Mutations in a minibinder against a HypC/HybG/HupF family chaperone

Our target was a bacterial hydrogenase formation chaperone of the HypC/HybG/HupF family.

Target sequence: MCLAVPGKIIEIISEAVARVDYGSLVTNVDLSLVPEAKPGQWVLVHAGFAVQVLDEAEARETLALLRELDAHV

Starting binder: SKFSDEEKEEIIEILIEISDELDEEFTKIKDELLELMKKGGDEKEIKEKLEELQEILRLEERIYKMIVKILNQ

The predicted pose of the binder on its target:
């Protein structure tokens, strides 16, 4: 099971790579699938790729689900 | 409760197996999409494949919601 996690773009490093902040962790994320994404936007990240730009409500909803799932580990 | 702890564990294991199969499908479609984009493929086909990836992630989110619901029993 590989989770899709919302993260906030903090910086565009190159044409297809961004630094994405998940709160406790920042990673490099491939933007090839969503080249329109900009700093300050939320993205849904799966397997190192941003797959969808999320609005803030969508991101908070998914984060709340992931927190609830994590509370059971 | 509706299910014993043993039954809950079995159902959750099945749900995780389904999620793992969706992850494999995601990877396959993602690789096809990246190859299509590299070759300058048809914009409609690119959009359709991206939507398929996004739908896979929505299906996995539904699986996570079911797992949380079972764990909260």
């Amino acid at each position: 099971m590989c989770l899709a996690v919302p993260g906030k773009i903090i910086e565009i490093i190159s044409e297809a790579v961004a630094r994405v902040d998940y709160g406790s962790l920042v990673t490099n994320v491939d933007l090839s699938l969503v080249p329109e994404a900009k700093p300050g936007q939320w993205v849904l990240v799966h397997a190192g790729f941003a797959v969808q730009v999320l609005d803030e409500a969508e991101a908070r909803e998914t984060l709340a689900l992931l927190r609830e799932l994590d509370a059971h580990v | 409760s509706k299910f014993s702890d043993e039954e809950k564990e079995e159902i959750i294991e099945i749900l995780i197996e389904i999620s793992d199969e969706l992850d494999e499908e995601f990877t396959k479609i993602k690789d096809e999409l990246l190859e299509l984009m590299k070759k300058g493929g048809d914009e409609k086909e690119i959009k359709e494949k991206l939507e398929e990836l996004q739908e896979i992630l929505r299906l996995e989110e539904r699986i996570y919601k079911m797992i949380v619901k079972i764990l909260n029993q």

All the structures and binding effects here were computed rather than measured, and they could be mistaken.

1. We began with p.Asp20Glu + p.Glu61Met + p.Val68Asp. The binder's Asp20 had hydrogen-bonded to the backbone of target Met1, Glu61 had bonded to target Thr62 and touched Leu65, and Val68 had rested on target Glu68 and Leu69. This sequence was predicted to bind far more loosely than the start. The new side chains made little contact, and binder Asn72 lost both its hydrogen bonds. An aspartate probably sat badly beside a leucine and another acid, though the blame could have been shared.

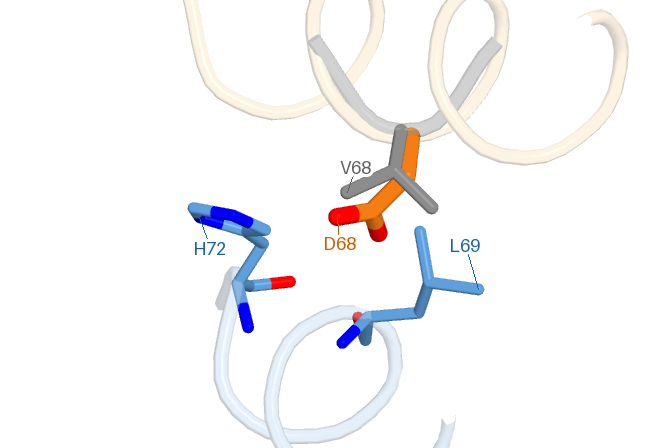
p.Val68Asp near target Leu69 and His72, with the old binder overlaid on the new pose; close-ups show old side chains in gray, new ones in orange and target residues in blue. Each close-up shows one of several predicted models, with close polar atoms joined by dashes; the discussion ignores those that don't recur across predictions.

2. Next came p.Lys30Trp + p.Gln54Phe + p.Asn72Lys. Lys30 had lain against target Phe49, Gln54 had hydrogen-bonded to the backbone of target Val51, and Asn72 to target Glu68 and His72. The predicted consequence for complex formation was a large loss, with no reliable placement of the binder. Phenylalanine could not have supplied glutamine's hydrogen bond, which was one possible cause.

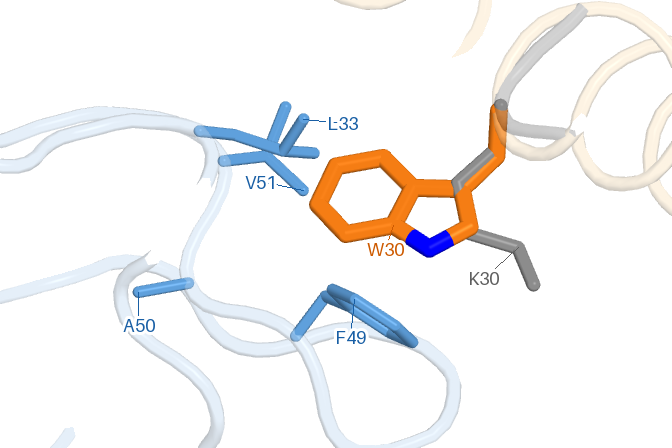
p.Lys30Trp, overlaid on the earlier pose, near target Phe49 and Val51.

3. In p.Glu6Lys + p.Asp23Asn + p.Phe26Trp, Glu6 had made no lasting contact, Asp23 had bonded to the backbone of target Cys2, and Phe26 had covered target His46 and Val51. Our model estimated that these mutations boosted binding, and this became the current lead. Lys6 stayed out of contact, Asn23 bonded to target His46, and Trp26 added target Ala47. The broader ring plausibly covered more nonpolar surface.

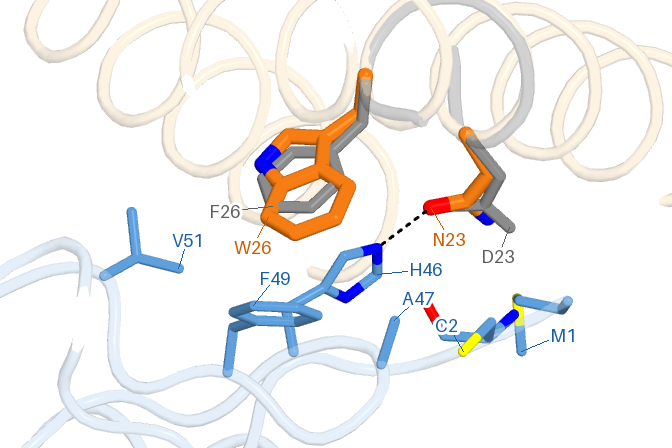
p.Phe26Trp and p.Asp23Asn near target Cys2, His46, Ala47 and Val51.

4. On that background we tried p.Trp26His + p.Gln54Thr + p.Leu57Tyr. Trp26 and Gln54 had both met target Val51, while Leu57 had nestled among target Ala4, Leu44, His46 and Val51. The resulting sequence was expected to bind much more loosely, and its position was uncertain. A smaller polar ring, a shorter hydrogen-bonding side chain and a bulky tyrosine could each have disturbed this shared patch.

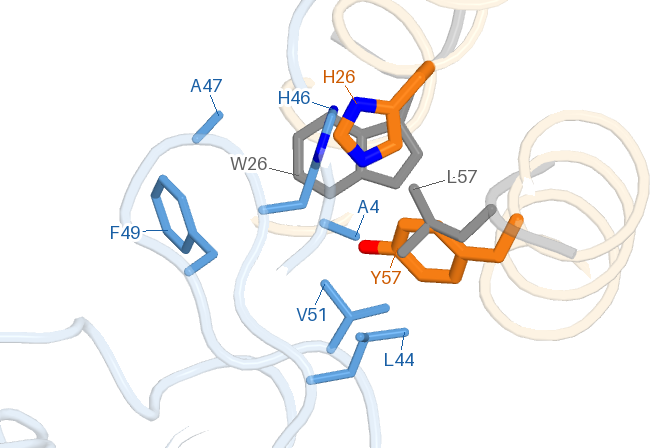
p.Leu57Tyr and p.Trp26His, overlaid on the earlier pose, near target Ala4, Leu44, His46 and Val51.

5. With p.Asn23Lys + p.Lys30Arg + p.Leu71Ile, we replaced a hydrogen bond partner of target His46 and the residues touching target Phe49 and His72. For complex formation, the calculation gave a heavy loss and no dependable arrangement. Lysine may have been too long for the bond to His46, but it was not tested alone.

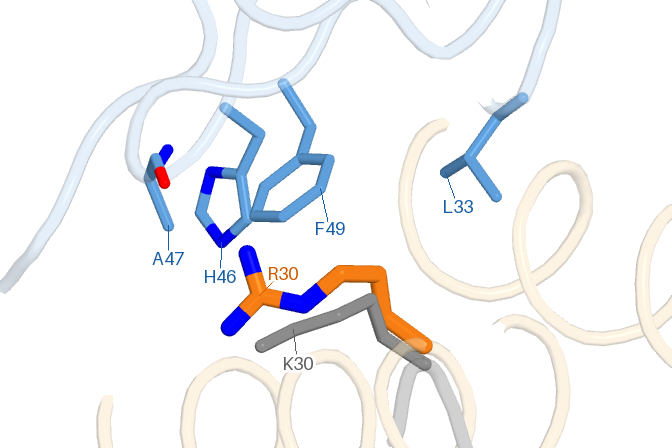
p.Lys30Arg, overlaid on the earlier pose, near target Ala47 and Phe49.

6. We then made p.Leu53Lys + p.Glu61Val + p.Leu71Phe. Leu53 had grazed target Leu33 and Val51, Glu61 had bonded to target Thr62, and Leu71 had leaned on target His72. We estimated that binding diminished sharply, and no convincing complex emerged. Putting a charge beside two nonpolar target residues may have been costly, as may shortening residue 61.

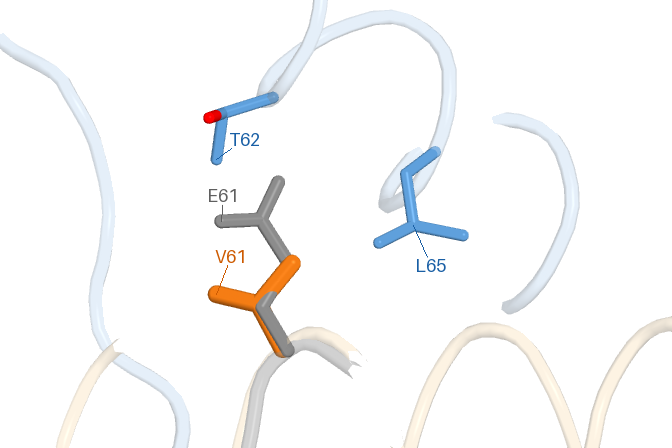
p.Glu61Val, overlaid on the earlier pose, near target Thr62 and Leu65.

7. The next design carried p.Ile16Ala + p.Leu33Phe + p.Tyr64Phe. Ile16 had touched target Met1, and the binder's Leu33 had met the target's own Leu33. Tyr64 had contacted target Met1, Leu3 and Leu65 and bonded to the Cys2 backbone. This sequence was predicted to bind far more loosely, without a trustworthy pose. Lost packing on Met1 or extra bulk at position 33 might have been responsible.

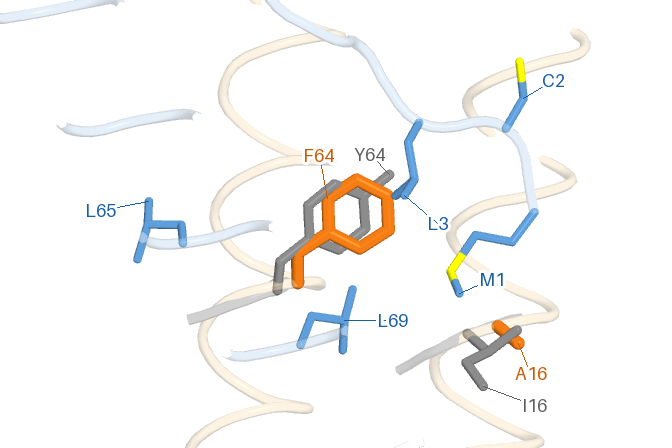
p.Tyr64Phe and p.Ile16Ala near target Met1, Cys2, Leu3 and Leu65.

8. In p.Leu33Asn + p.Glu60Gln + p.Glu61Arg, we again changed the partners of target Leu33 and Thr62, along with Glu60, which had brushed target Cys2 and His46. The computed consequence was a gain in complex formation, making this the current lead. Asn33 and Gln60 made only light contact, and Arg61 lay along target Leu65. Binder Ser19, Trp26 and Leu34 picked up target Met1, Phe49 and Ser32, respectively, while Asp20 and Tyr64 lost their hydrogen bonds. Removing two negative charges perhaps suited this acidic target, but the contacts gave no clear explanation.

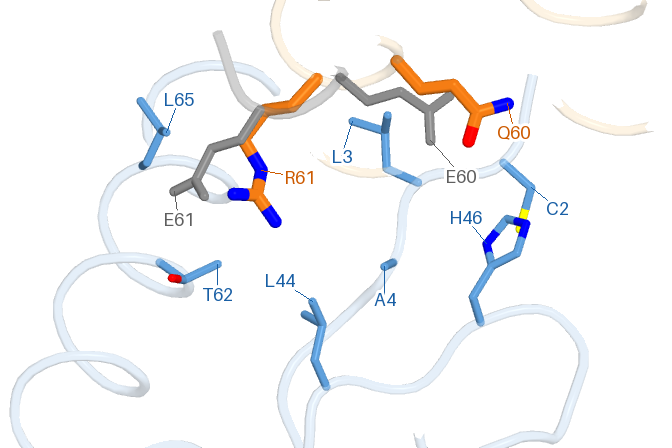
p.Glu61Arg and p.Glu60Gln near target Cys2, His46, Thr62 and Leu65.

9. From there we tried p.Met37Val + p.Leu57Arg + p.Asn72Arg. Met37 had touched target Leu33, Leu57 had sat against target Ala4, His46 and Val51, and Asn72 against target His72. Our model estimated greatly diminished binding and could not place the binder with confidence. Burying arginine's charge in a largely nonpolar site was a likely contributor.

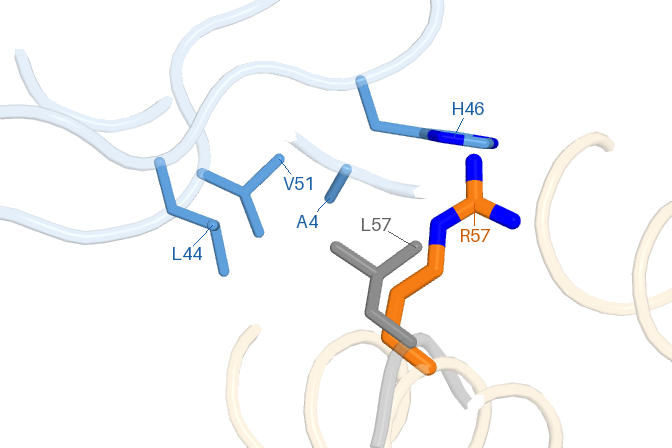
p.Leu57Arg, overlaid on the earlier pose, near target Ala4, Leu44, His46 and Val51.

10. Then came p.Ser19Lys + p.Leu53Ile + p.Gln60His. Ser19 had contacted target Met1, Leu53 had rested on target Leu33, and Gln60 had skimmed target Cys2, Leu3 and His46. The sequence containing them was expected to bind much more loosely, and its docking was unresolved. Lysine and histidine might have crowded the target's N-terminus, or isoleucine's different branching might have fitted poorly.

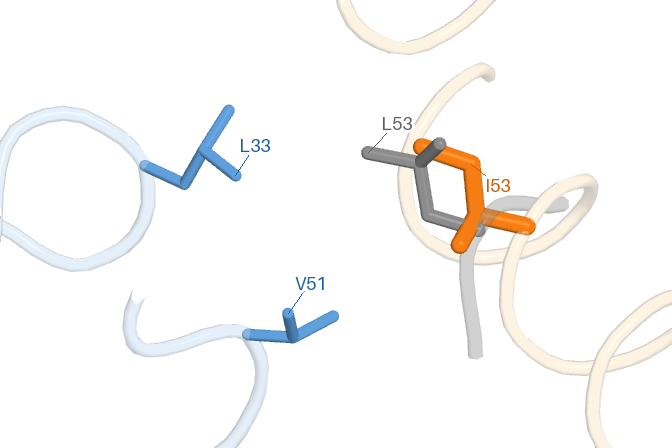
p.Leu53Ile, overlaid on the earlier pose, near target Leu33 and Val51.

11. The single mutation p.Met37Ile changed a residue lying against target Leu33. It made essentially no difference to predicted complex formation, so we kept methionine. Ile37 held the same contact, with small adjustments elsewhere, suggesting that either nonpolar side chain could serve here.

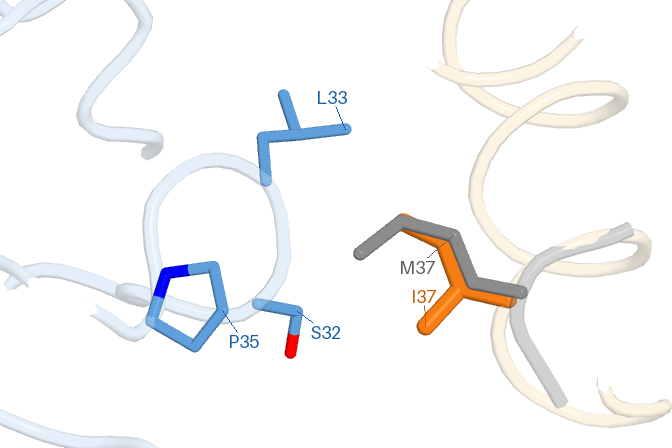
p.Met37Ile near target Ser32, Leu33 and Pro35.

12. With p.Trp26Tyr, we changed the ring that spanned target His46, Ala47, Phe49 and Val51. We estimated that this alone diminished binding severely, leaving no credible pose. Since phenylalanine had been accommodated at the start, smaller size was probably not the whole story. Tyrosine's hydroxyl may have been unwelcome in this patch.

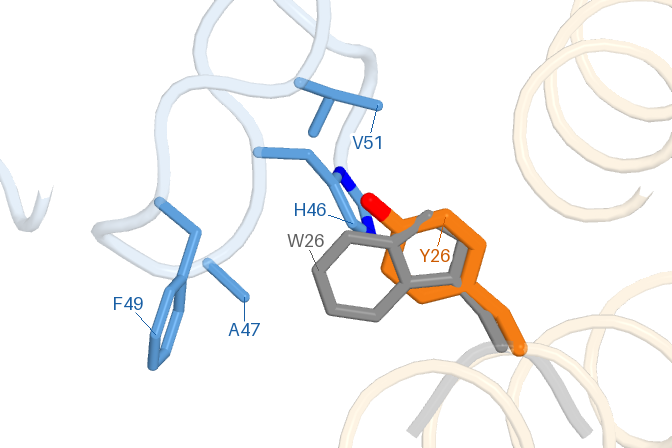
p.Trp26Tyr, overlaid on the earlier pose, near target His46, Ala47, Phe49 and Val51.

13. In p.Leu57Trp, we replaced the leucine seated on target Ala4, His46 and Val51. This sequence was predicted to bind far more loosely. Trp57 kept those contacts and added target Leu44, but the binder shifted. Asn23 traded target His46 for the Cys2 backbone, and Trp26 lost target Ala47. The site seemed too tight for a large side chain, consistent with the earlier tyrosine and arginine designs.

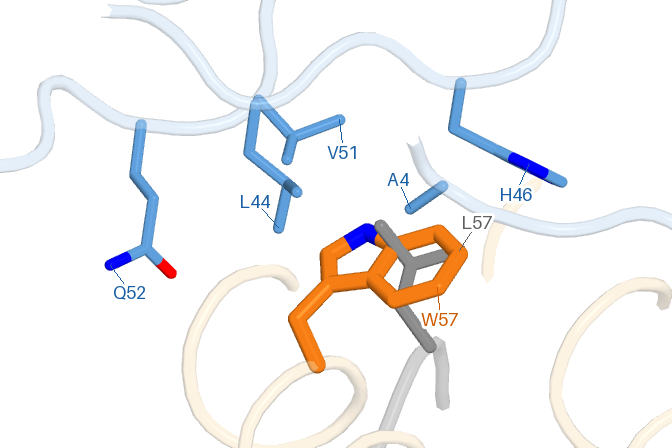
p.Leu57Trp near target Ala4, Leu44, His46 and Val51.

14. The mutation p.Leu53Glu altered another neighbor of target Leu33. Its modelled consequence for complex formation was a large loss, with no well-defined binding position. A carboxylate against a leucine would probably have shed water without gaining a partner, and lysine in design 6 may have faced the same problem.

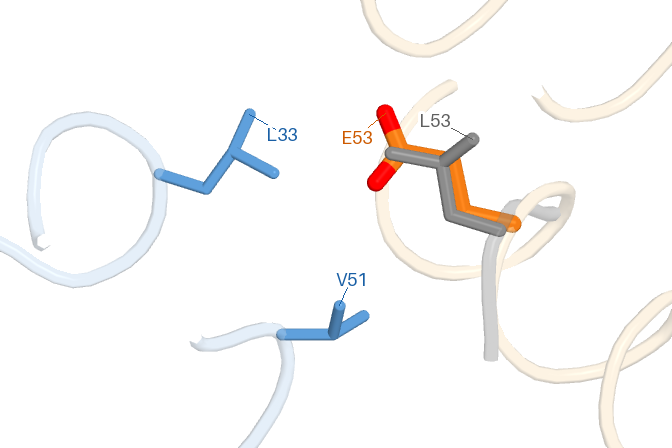
p.Leu53Glu, overlaid on the earlier pose, near target Leu33 and Val51.

15. We next tried p.Tyr64Val, at a residue that by then touched target Met1, Leu3 and Leu69. Our model estimated that it boosted binding, and it became the current lead. Val64 fitted against target Leu3, Leu65 and Leu69. Binder Ile16 regained target Met1, Leu57 regained Leu44, and Asn23 added a bond to the Cys2 backbone, although two other contacts lapsed. A compact side chain may have let the helices settle better than an aromatic ring did.

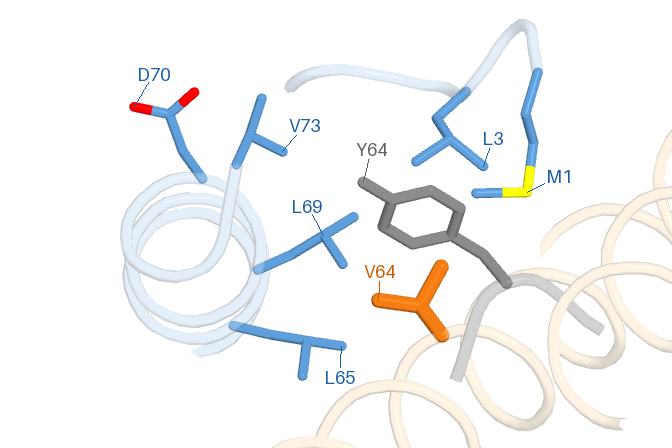
p.Tyr64Val near target Met1, Leu3, Leu65 and Leu69.

16. The reversion p.Asn23Asp changed a residue hydrogen-bonded to both target His46 and the Cys2 backbone. This sequence was predicted to bind about as tightly, so asparagine stayed. Asp23 kept only the His46 bond, which apparently sufficed. That hinted that Trp26 had mattered more than Asn23 in design 3, although the background had since changed.

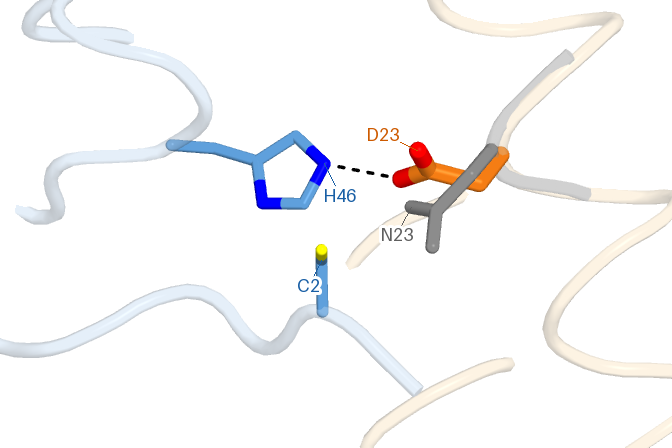
p.Asn23Asp near target Cys2 and His46.

The best overall was design 15, carrying p.Glu6Lys + p.Asp23Asn + p.Phe26Trp + p.Leu33Asn + p.Glu60Gln + p.Glu61Arg + p.Tyr64Val. It was predicted to bind far better than the start, with a confidently modelled interface.

Final binder: SKFSDKEKEEIIEILIEISDELNEEWTKIKDENLELMKKGGDEKEIKEKLEELQEILRLQRRIVKMIVKILNQ

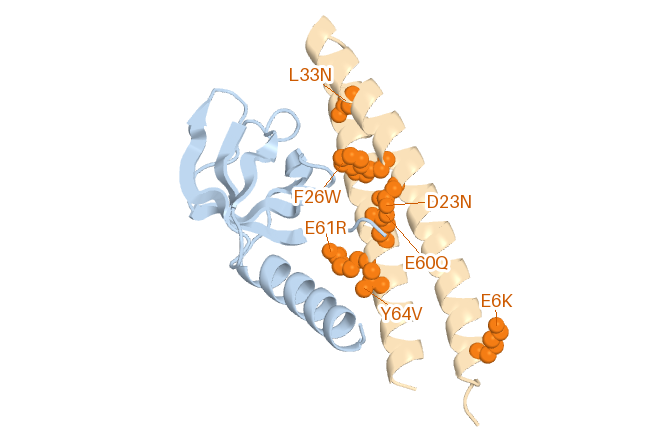
The whole final complex, with the target in pale blue, the binder in pale orange and side chains that differ from the start as orange spheres.

So what did this target want? The predictions favored a closely fitted nonpolar center: binder Trp26 over target His46, Ala47 and Val51, Leu57 among target Ala4, Leu44, His46 and Val51, and Leu53 against target Leu33, with methionine or isoleucine nearby at 37. Along the target's helical surface, they favored a compact valine at 64, accompanied by Val68 on target Leu69.

Around that center, the preferred designs had asparagine or aspartate at 23 for target His46, Gln54 for the Val51 backbone, and Asn72 for target Glu68 and His72. The evidence for positions 54, 68 and 72, as for Asn33, Gln60 and Arg61, came only from combined mutations. The clearest things to avoid, according to the predictions, were tyrosine at 26, extra bulk at 57 and a charge at 53.